# Editing a minibinder against a gamma-glutamylcyclotransferase family protein

The target is a gamma-glutamylcyclotransferase family protein from Cytophagales.

Target sequence: MSEYLFTYGTLMKGFDNPFARILQDASEYAGDGHFPGLLYLVSWYPGAVYLEQNPSKVYGEIYKLSEQKELLKQLDEYEDVFEDEKESLYLRKVVPVTRTDGKIIHCWAYLYNQQVHDLPVIPEGDFKKISL

Starting binder: QRKLTLLEHVFRKGKKFIEGLDDEPAKELLELMSKILEDPNSSSELIEELSKLLKDYEKKAEDNRQNNLIIEFAKFFIRKSLEKKKQ

Predicted complex (target, then binder):
Amino acid sequence: MSEYLFTYGTLMKGFDNPFARILQDASEYAGDGHFPGLLYLVSWYPGAVYLEQNPSKVYGEIYKLSEQKELLKQLDEYEDVFEDEKESLYLRKVVPVTRTDGKIIHCWAYLYNQQVHDLPVIPEGDFKKISL
Amino acid sequence: QRKLTLLEHVFRKGKKFIEGLDDEPAKELLELMSKILEDPNSSSELIEELSKLLKDYEKKAEDNRQNNLIIEFAKFFIRKSLEKKKQ
Repeated sequence: MSEYLFTYGTLMKGFDNPFARILQDASEYAGDGHFPGLLYLVSWYPGAVYLEQNPSKVYGEIYKLSEQKELLKQLDEYEDVFEDEKESLYLRKVVPVTRTDGKIIHCWAYLYNQQVHDLPVIPEGDFKKISL
Repeated sequence: QRKLTLLEHVFRKGKKFIEGLDDEPAKELLELMSKILEDPNSSSELIEELSKLLKDYEKKAEDNRQNNLIIEFAKFFIRKSLEKKKQ
């Protein structure tokens, strides 16, 4: 069970919405990081898959959670995490995240759980760097 | 049947994104999208109305990442709604 969340999408700093605000109010920024994988542009929001051996990286922000159970319940609602995993838009999993200082922090992350074969890859792996 | 389509997931996430904003024009876009989703045989008139409202939003909105995400959400919604009507 991790006390950390890694986020790479609309929950990051600089995005103004109720769930990003809930995260900011219930956590402490703990640095930038990445994990091996691919970042897809699903629509107006991204979705990442974790790929342990992939040379590409998914970049994002690490947060230490203060009220983990309630916070994750609210974020699960935002990410359409359902009891039936097949129907869920994302799955919440623990992945090893490399922080910019090189430390490995095992973080919760919302990993995309629908088909990706027709989705564009964000080549930088960083949602803050895309041009909309 | 109980399974959410991609458009429904996208709408649900966009609704949650917009509802907490102090942006009434964005909420007007959201209301019209909701009407289109509630009527599976929704008229082309509603989709065209949404397109016109989006063009007005694009003209008035400041060029920033937040507003660009709202615009992309609405564009995706319009595109997918038109694709459904062709089926």

All structures and binding outcomes described here are computed predictions, not measurements.

## 1. L4->P

The binder's L4 sits in a loop and rests against target F82. Does L4->P make this a better binder?

No, it is predicted to make a worse one, so the starting design stays. The proline touches target E87 instead of F82. Its ring restricts the backbone, which may force the loop into a less suitable shape.

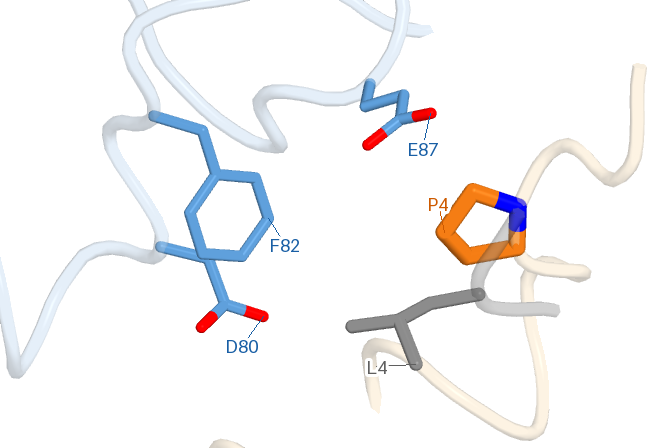
L4->P, with the old side chain in gray, the new one in orange, and target D80, F82 and E87 in blue. Dashes in these pictures mark polar contacts in a single prediction; only those that persist from model to model count as bonds in the text.

## 2. R65->F

R65, in the binder's fourth helix, lies against target F15 and K128. Where does the R65->F candidate stand relative to the best design so far?

It comes out ahead in predicted binding, and the edit is carried forward. F65 keeps both neighbors and adds target F127, I130 and L132. Elsewhere, binder F17 gains target F15, while binder K16 stops packing against target E77. The largely hydrophobic patch probably suits a phenyl ring better than an arginine, whose positive charge also sits near a lysine.

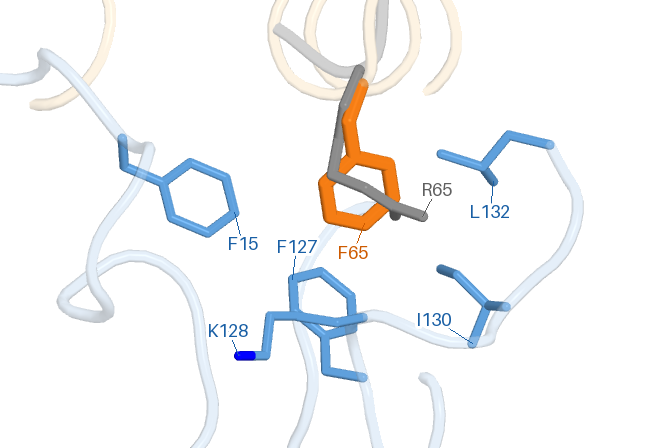
R65->F among target F15, F127, K128, I130 and L132.

## 3. K13->W

In the binder's first helix, K13 touches target W44, Y45 and Y78 and forms a salt bridge with E79. How does predicted affinity change with K13->W?

It falls sharply. Tryptophan keeps the aromatic neighbors, reaches target T10 and hydrogen-bonds to the Y78 backbone, but the salt bridge disappears, and binder K16 loses target F19. Lysine seems to do two jobs here, laying its carbon chain against the rings while its charged tip pairs with the acid.

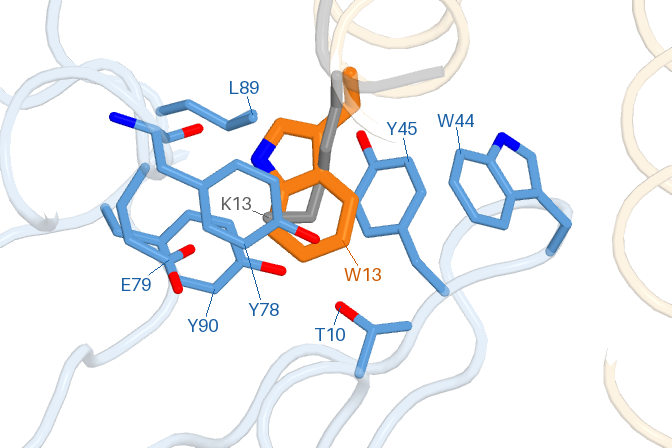
K13->W with nearby target residues, including W44, Y45, Y78 and E79.

## 4. F17->M

F17, also in the binder's first helix, nestles among target T10, F15, N17 and W44. After F17->M, how does the binder compare with the best design so far?

It is predicted to bind far worse. Methionine holds on to W44 alone, although binder L21 picks up target D16. A flexible hydrophobic chain apparently cannot cover the surface that the broad ring does.

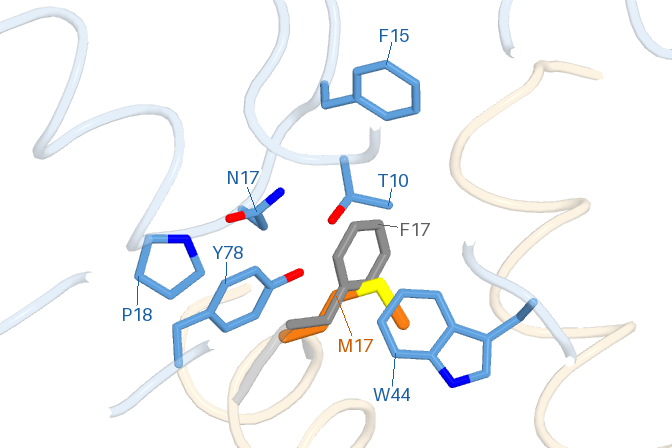
F17->M beside target T10, F15, N17, P18, W44 and Y78.

## 5. E72->F

The binder's E72, in the fourth helix, contacts target W44 and L132. What does E72->F do to binding?

It impairs modelled binding. The ring keeps both contacts and adds target L41 and S43, and the backbone of binder V10 gains a hydrogen bond to target W44. These added contacts do not explain the decline.

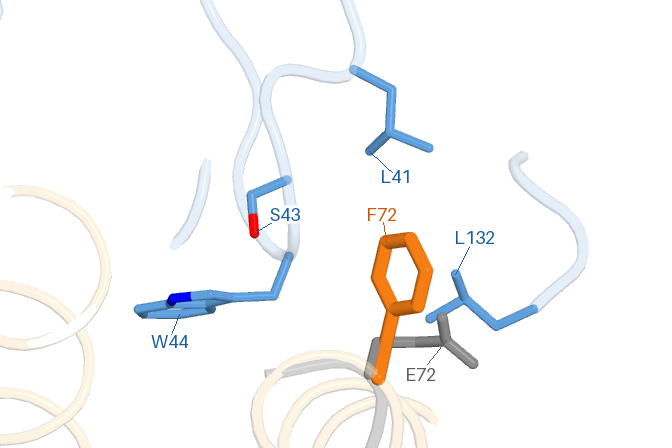
E72->F near target L41, S43, W44 and L132.

## 6. F76->L

One turn along that helix, binder F76 leans on target S43. Does F76->L favor or disfavor binding?

It disfavors binding in the prediction. Leucine still touches S43, so the contacts offer no clear explanation, though the flat ring may fit this surface more closely.

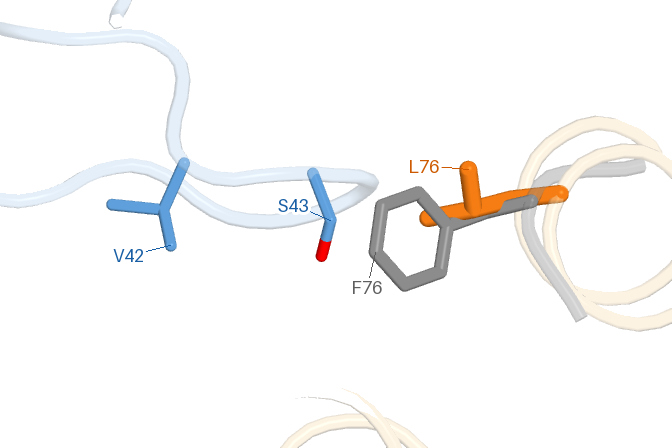
F76->L next to target V42 and S43.

## 7. F17->Q

F17->Q puts a polar amide in place of the binder ring that meets target T10, F15, N17 and W44. Does it make a better binder?

No, the prediction is for a much worse one. Glutamine retains only target N17 and W44, and binder Q66 loses its hydrogen bond to the target's D16 backbone. As with methionine, losing the ring's broad packing is the likely cost.

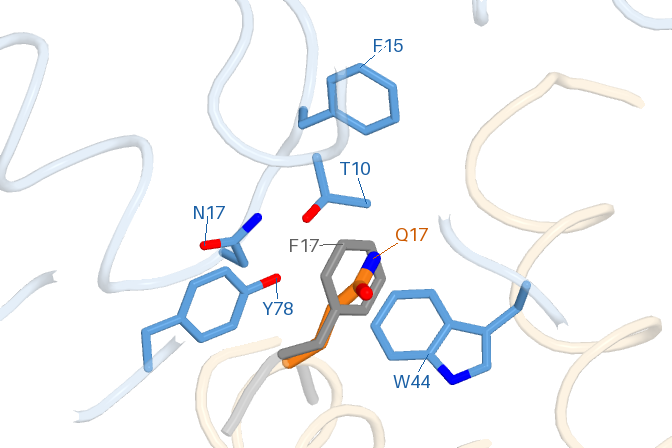
F17->Q among target T10, F15, N17, W44 and Y78.

## 8. G20->L

G20, in a binder loop, only grazes target P18. Where does G20->L stand against the best design so far?

It falls behind in computed binding. Leucine settles against P18, but binder H9 stops packing against target D80 and F82. Glycine allows backbone shapes that other residues resist, so replacing it may subtly alter how the first helix sits.

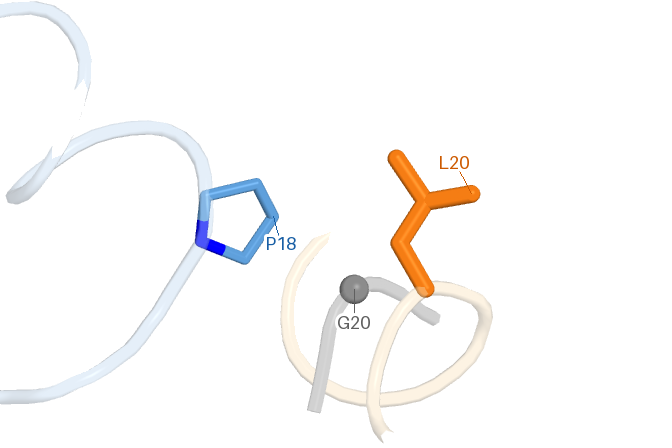
G20->L beside target P18.

## 9. Q66->M

From the binder's fourth helix, Q66 hydrogen-bonds to the backbone of target D16. What happens to predicted affinity with Q66->M?

It drops. Methionine lies against target F15 and D16 without making that bond, and binder F17 loses touch with target F15. The new packing seems a poor trade for a polar partner to the target's backbone.

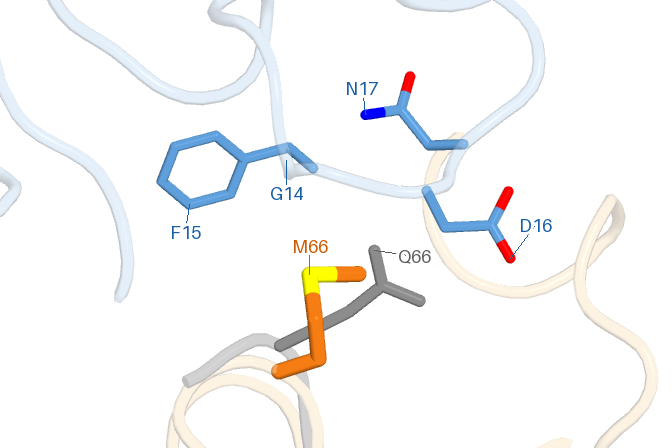
Q66->M alongside target G14, F15, D16 and N17.

## 10. F65->I

The binder's F65 spans target F15, F127, K128, I130 and L132. Following F65->I, how does this candidate compare with the best design so far?

It is expected to bind worse. Isoleucine reaches only F15. Binder F17 also loses target F15, while binder L21 gains target D16. Hydrophobicity alone appears insufficient when the side chain is too short to cross the patch.

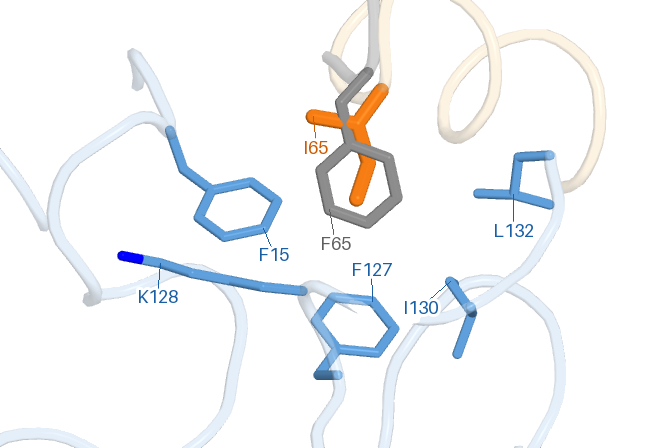
F65->I with target F15, F127, K128, I130 and L132.

## 11. N68->M

N68, in the binder's fourth helix, touches target L132. What effect does N68->M have on binding?

It leaves predicted binding essentially unchanged, and the edit is not kept. Methionine touches L132 too, but binder F65 and L69 both lose that contact. Any gain from a greasier side chain may be cancelled by what its neighbors give up.

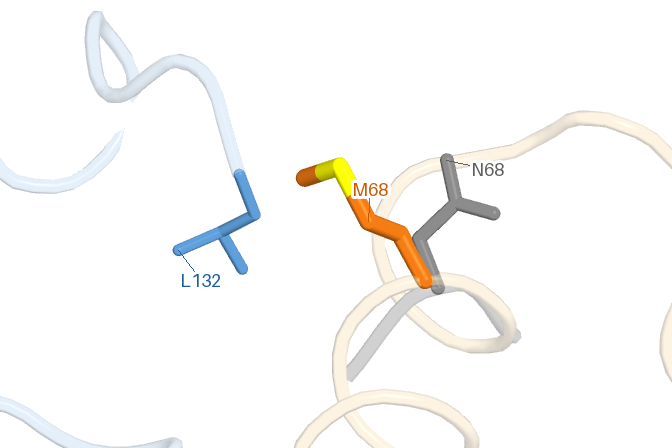
N68->M next to target L132.

## 12. F17->N

F17->N places a short amide where the binder's ring contacts target T10, F15, N17 and W44. Does this favor or disfavor binding?

It is predicted to disfavor binding. The asparagine keeps target N17 and W44 and hydrogen-bonds to target Y78. Binder L21 gains contact with target D16, while binder Q66 loses its bond to that residue's backbone. The Y78 bond may soften the loss of the ring, since the setback is smaller than with methionine or glutamine.

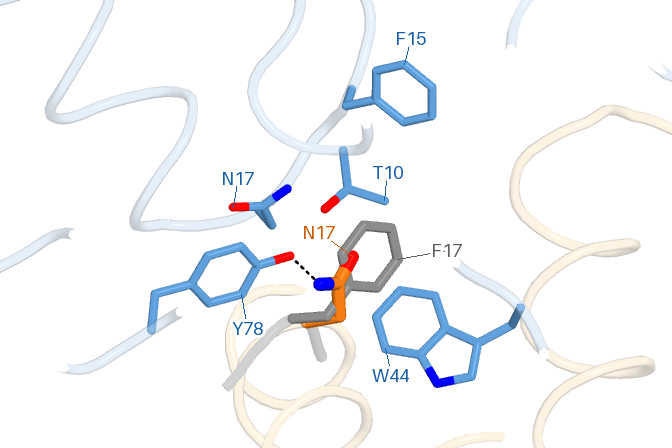
F17->N near target T10, F15, N17, W44 and Y78.

## 13. F73->L

In the fourth helix, binder F73 rests against target W44. Does F73->L improve the binder?

No, it makes predicted binding far worse. Leucine touches target L41 and W44, and the whole binder shifts. Binder L6 meets target Q114, while binder V10 trades target S43 for V42 and makes a backbone hydrogen bond to target Y45. Binder L4 and H9 lose their packing against target F82 and D80, respectively. The aromatic pairing with W44 probably helps hold the binder in position.

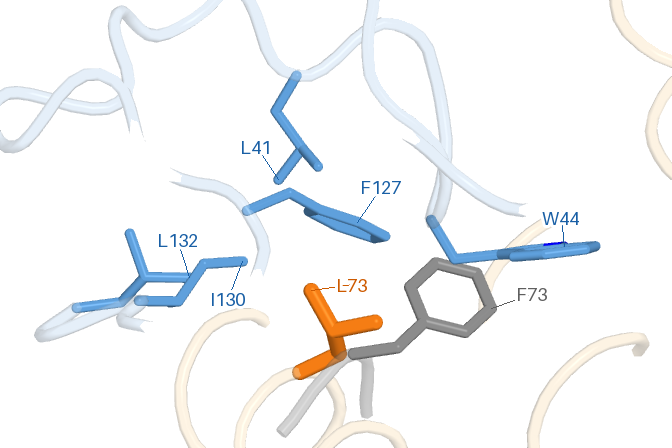
F73->L, with the old binder laid onto the new pose, near target L41, W44, F127, I130 and L132.

## 14. L4->G

L4->G removes the binder loop side chain that touches target F82. Where does this candidate stand relative to the best design so far?

The two are about level in predicted binding, and L4 stays. Glycine just brushes target E87, and binder H9 no longer packs against target D80 and F82. The leucine's contact thus looks dispensable, suggesting that proline's earlier cost comes from its constrained backbone.

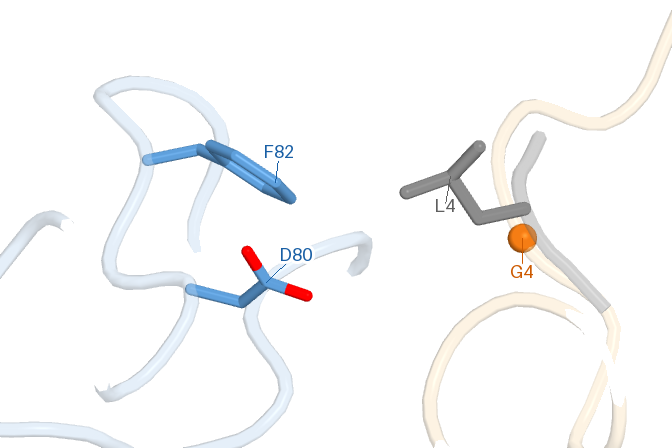
L4->G near target D80 and F82.

## 15. Q66->F

Q66->F swaps the binder amide that bonds to the target's D16 backbone for an aromatic ring. How does predicted affinity respond?

It falls steeply. The ring touches target F15 but cannot form the hydrogen bond. Binder F17 loses target F15, and binder E72 loses target L132. Rigid bulk may disturb the surrounding packing, compounding the loss already seen with methionine.

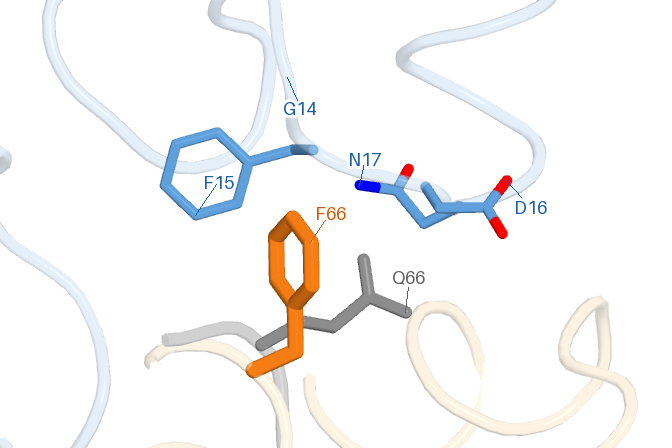
Q66->F beside target G14, F15, D16 and N17.

## 16. F73->H

F73->H puts a smaller, polar ring where the binder's phenylalanine meets target W44. How does the result compare with the best design so far?

It binds worse in the prediction, even though histidine both touches W44 and hydrogen-bonds to it. The penalty is milder than with leucine, suggesting that a flat ring matters here and that a nonpolar one fits best.

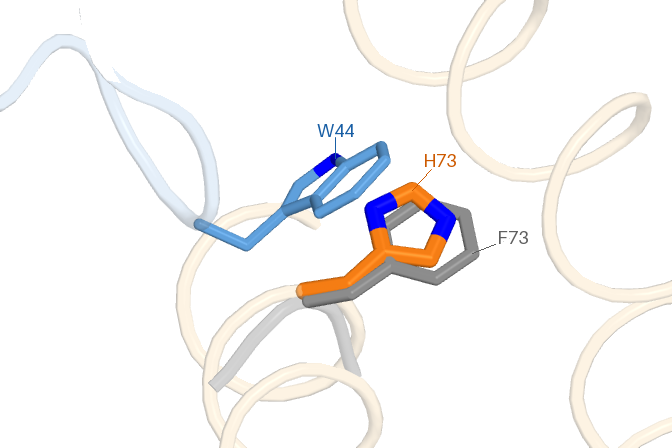
F73->H against target W44.

## 17. F65->W

F65->W enlarges the binder ring that covers target F15, F127, K128, I130 and L132. What does this do to binding?

It severely impairs modelled binding. Tryptophan keeps F15, F127 and K128 but misses I130 and L132. The larger ring probably cannot settle into the patch as phenylalanine does.

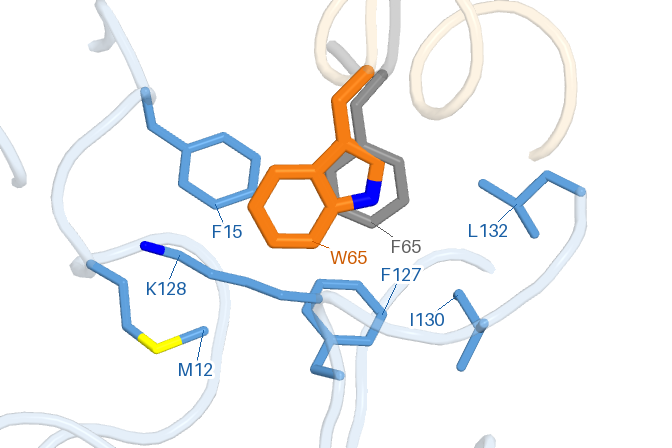
F65->W among target M12, F15, F127, K128, I130 and L132.

## 18. H9->R

H9, in the binder's first helix, hydrogen-bonds to target D80 and lies against D80, F82 and L89. Does H9->R favor or disfavor binding?

It favors predicted binding, and the edit is kept. Arginine leaves D80 and F82 but stays against L89. It forms a salt bridge with target E87, hydrogen-bonds to that residue's backbone, and both touches and hydrogen-bonds to target Q114. Its length and positive charge likely open up a polar network beyond histidine's reach.

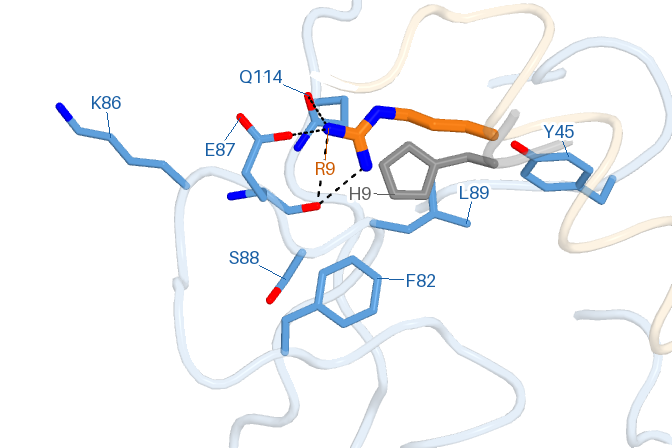
H9->R with nearby target residues, including F82, E87, L89 and Q114.

## What this target wants from a binder

The best design overall carries H9->R + R65->F. It is predicted to bind far better than the starting design, and its interface is modelled with confidence.

Final binder: QRKLTLLERVFRKGKKFIEGLDDEPAKELLELMSKILEDPNSSSELIEELSKLLKDYEKKAEDNFQNNLIIEFAKFFIRKSLEKKKQ

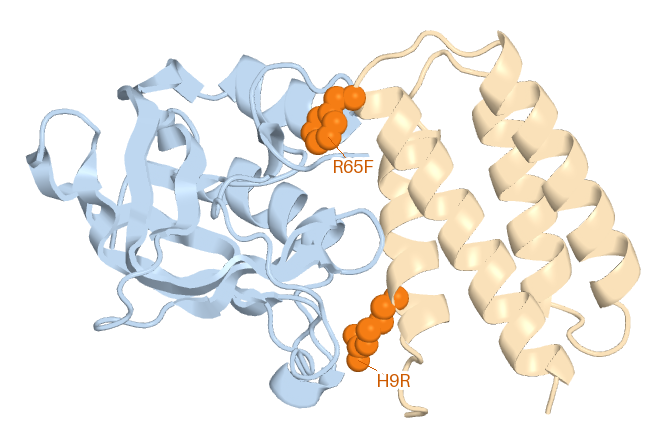
The final complex, with the target in pale blue, the binder in pale orange, and the side chains changed by H9->R + R65->F as orange spheres.

The predictions favor an interface built on phenylalanines. Binder F17 covers target T10, F15, N17 and W44, binder F73 also meets W44, and binder F65 spans the hydrophobic patch that includes target F127, I130 and L132. Every replacement tried for these rings fares worse, whether aliphatic, polar or larger. At binder position 76, phenylalanine also beats leucine.

Around those rings, the predictions favor long, positive side chains facing the target's acids: binder R9 with target E87, and binder K13 with target E79. Binder R12 and K16 likewise pair with target D80, though no candidate tests them. Binder position 66 does better with glutamine, which bonds to the target's D16 backbone, than with either hydrophobic replacement.

Binder positions 4 and 68 tolerate glycine and methionine, respectively, without predicted gain. The predictions argue against proline at 4, leucine at 20 and phenylalanine at 72, and strongly against trading the polar interactions of binder K13 or Q66 for aromatic bulk.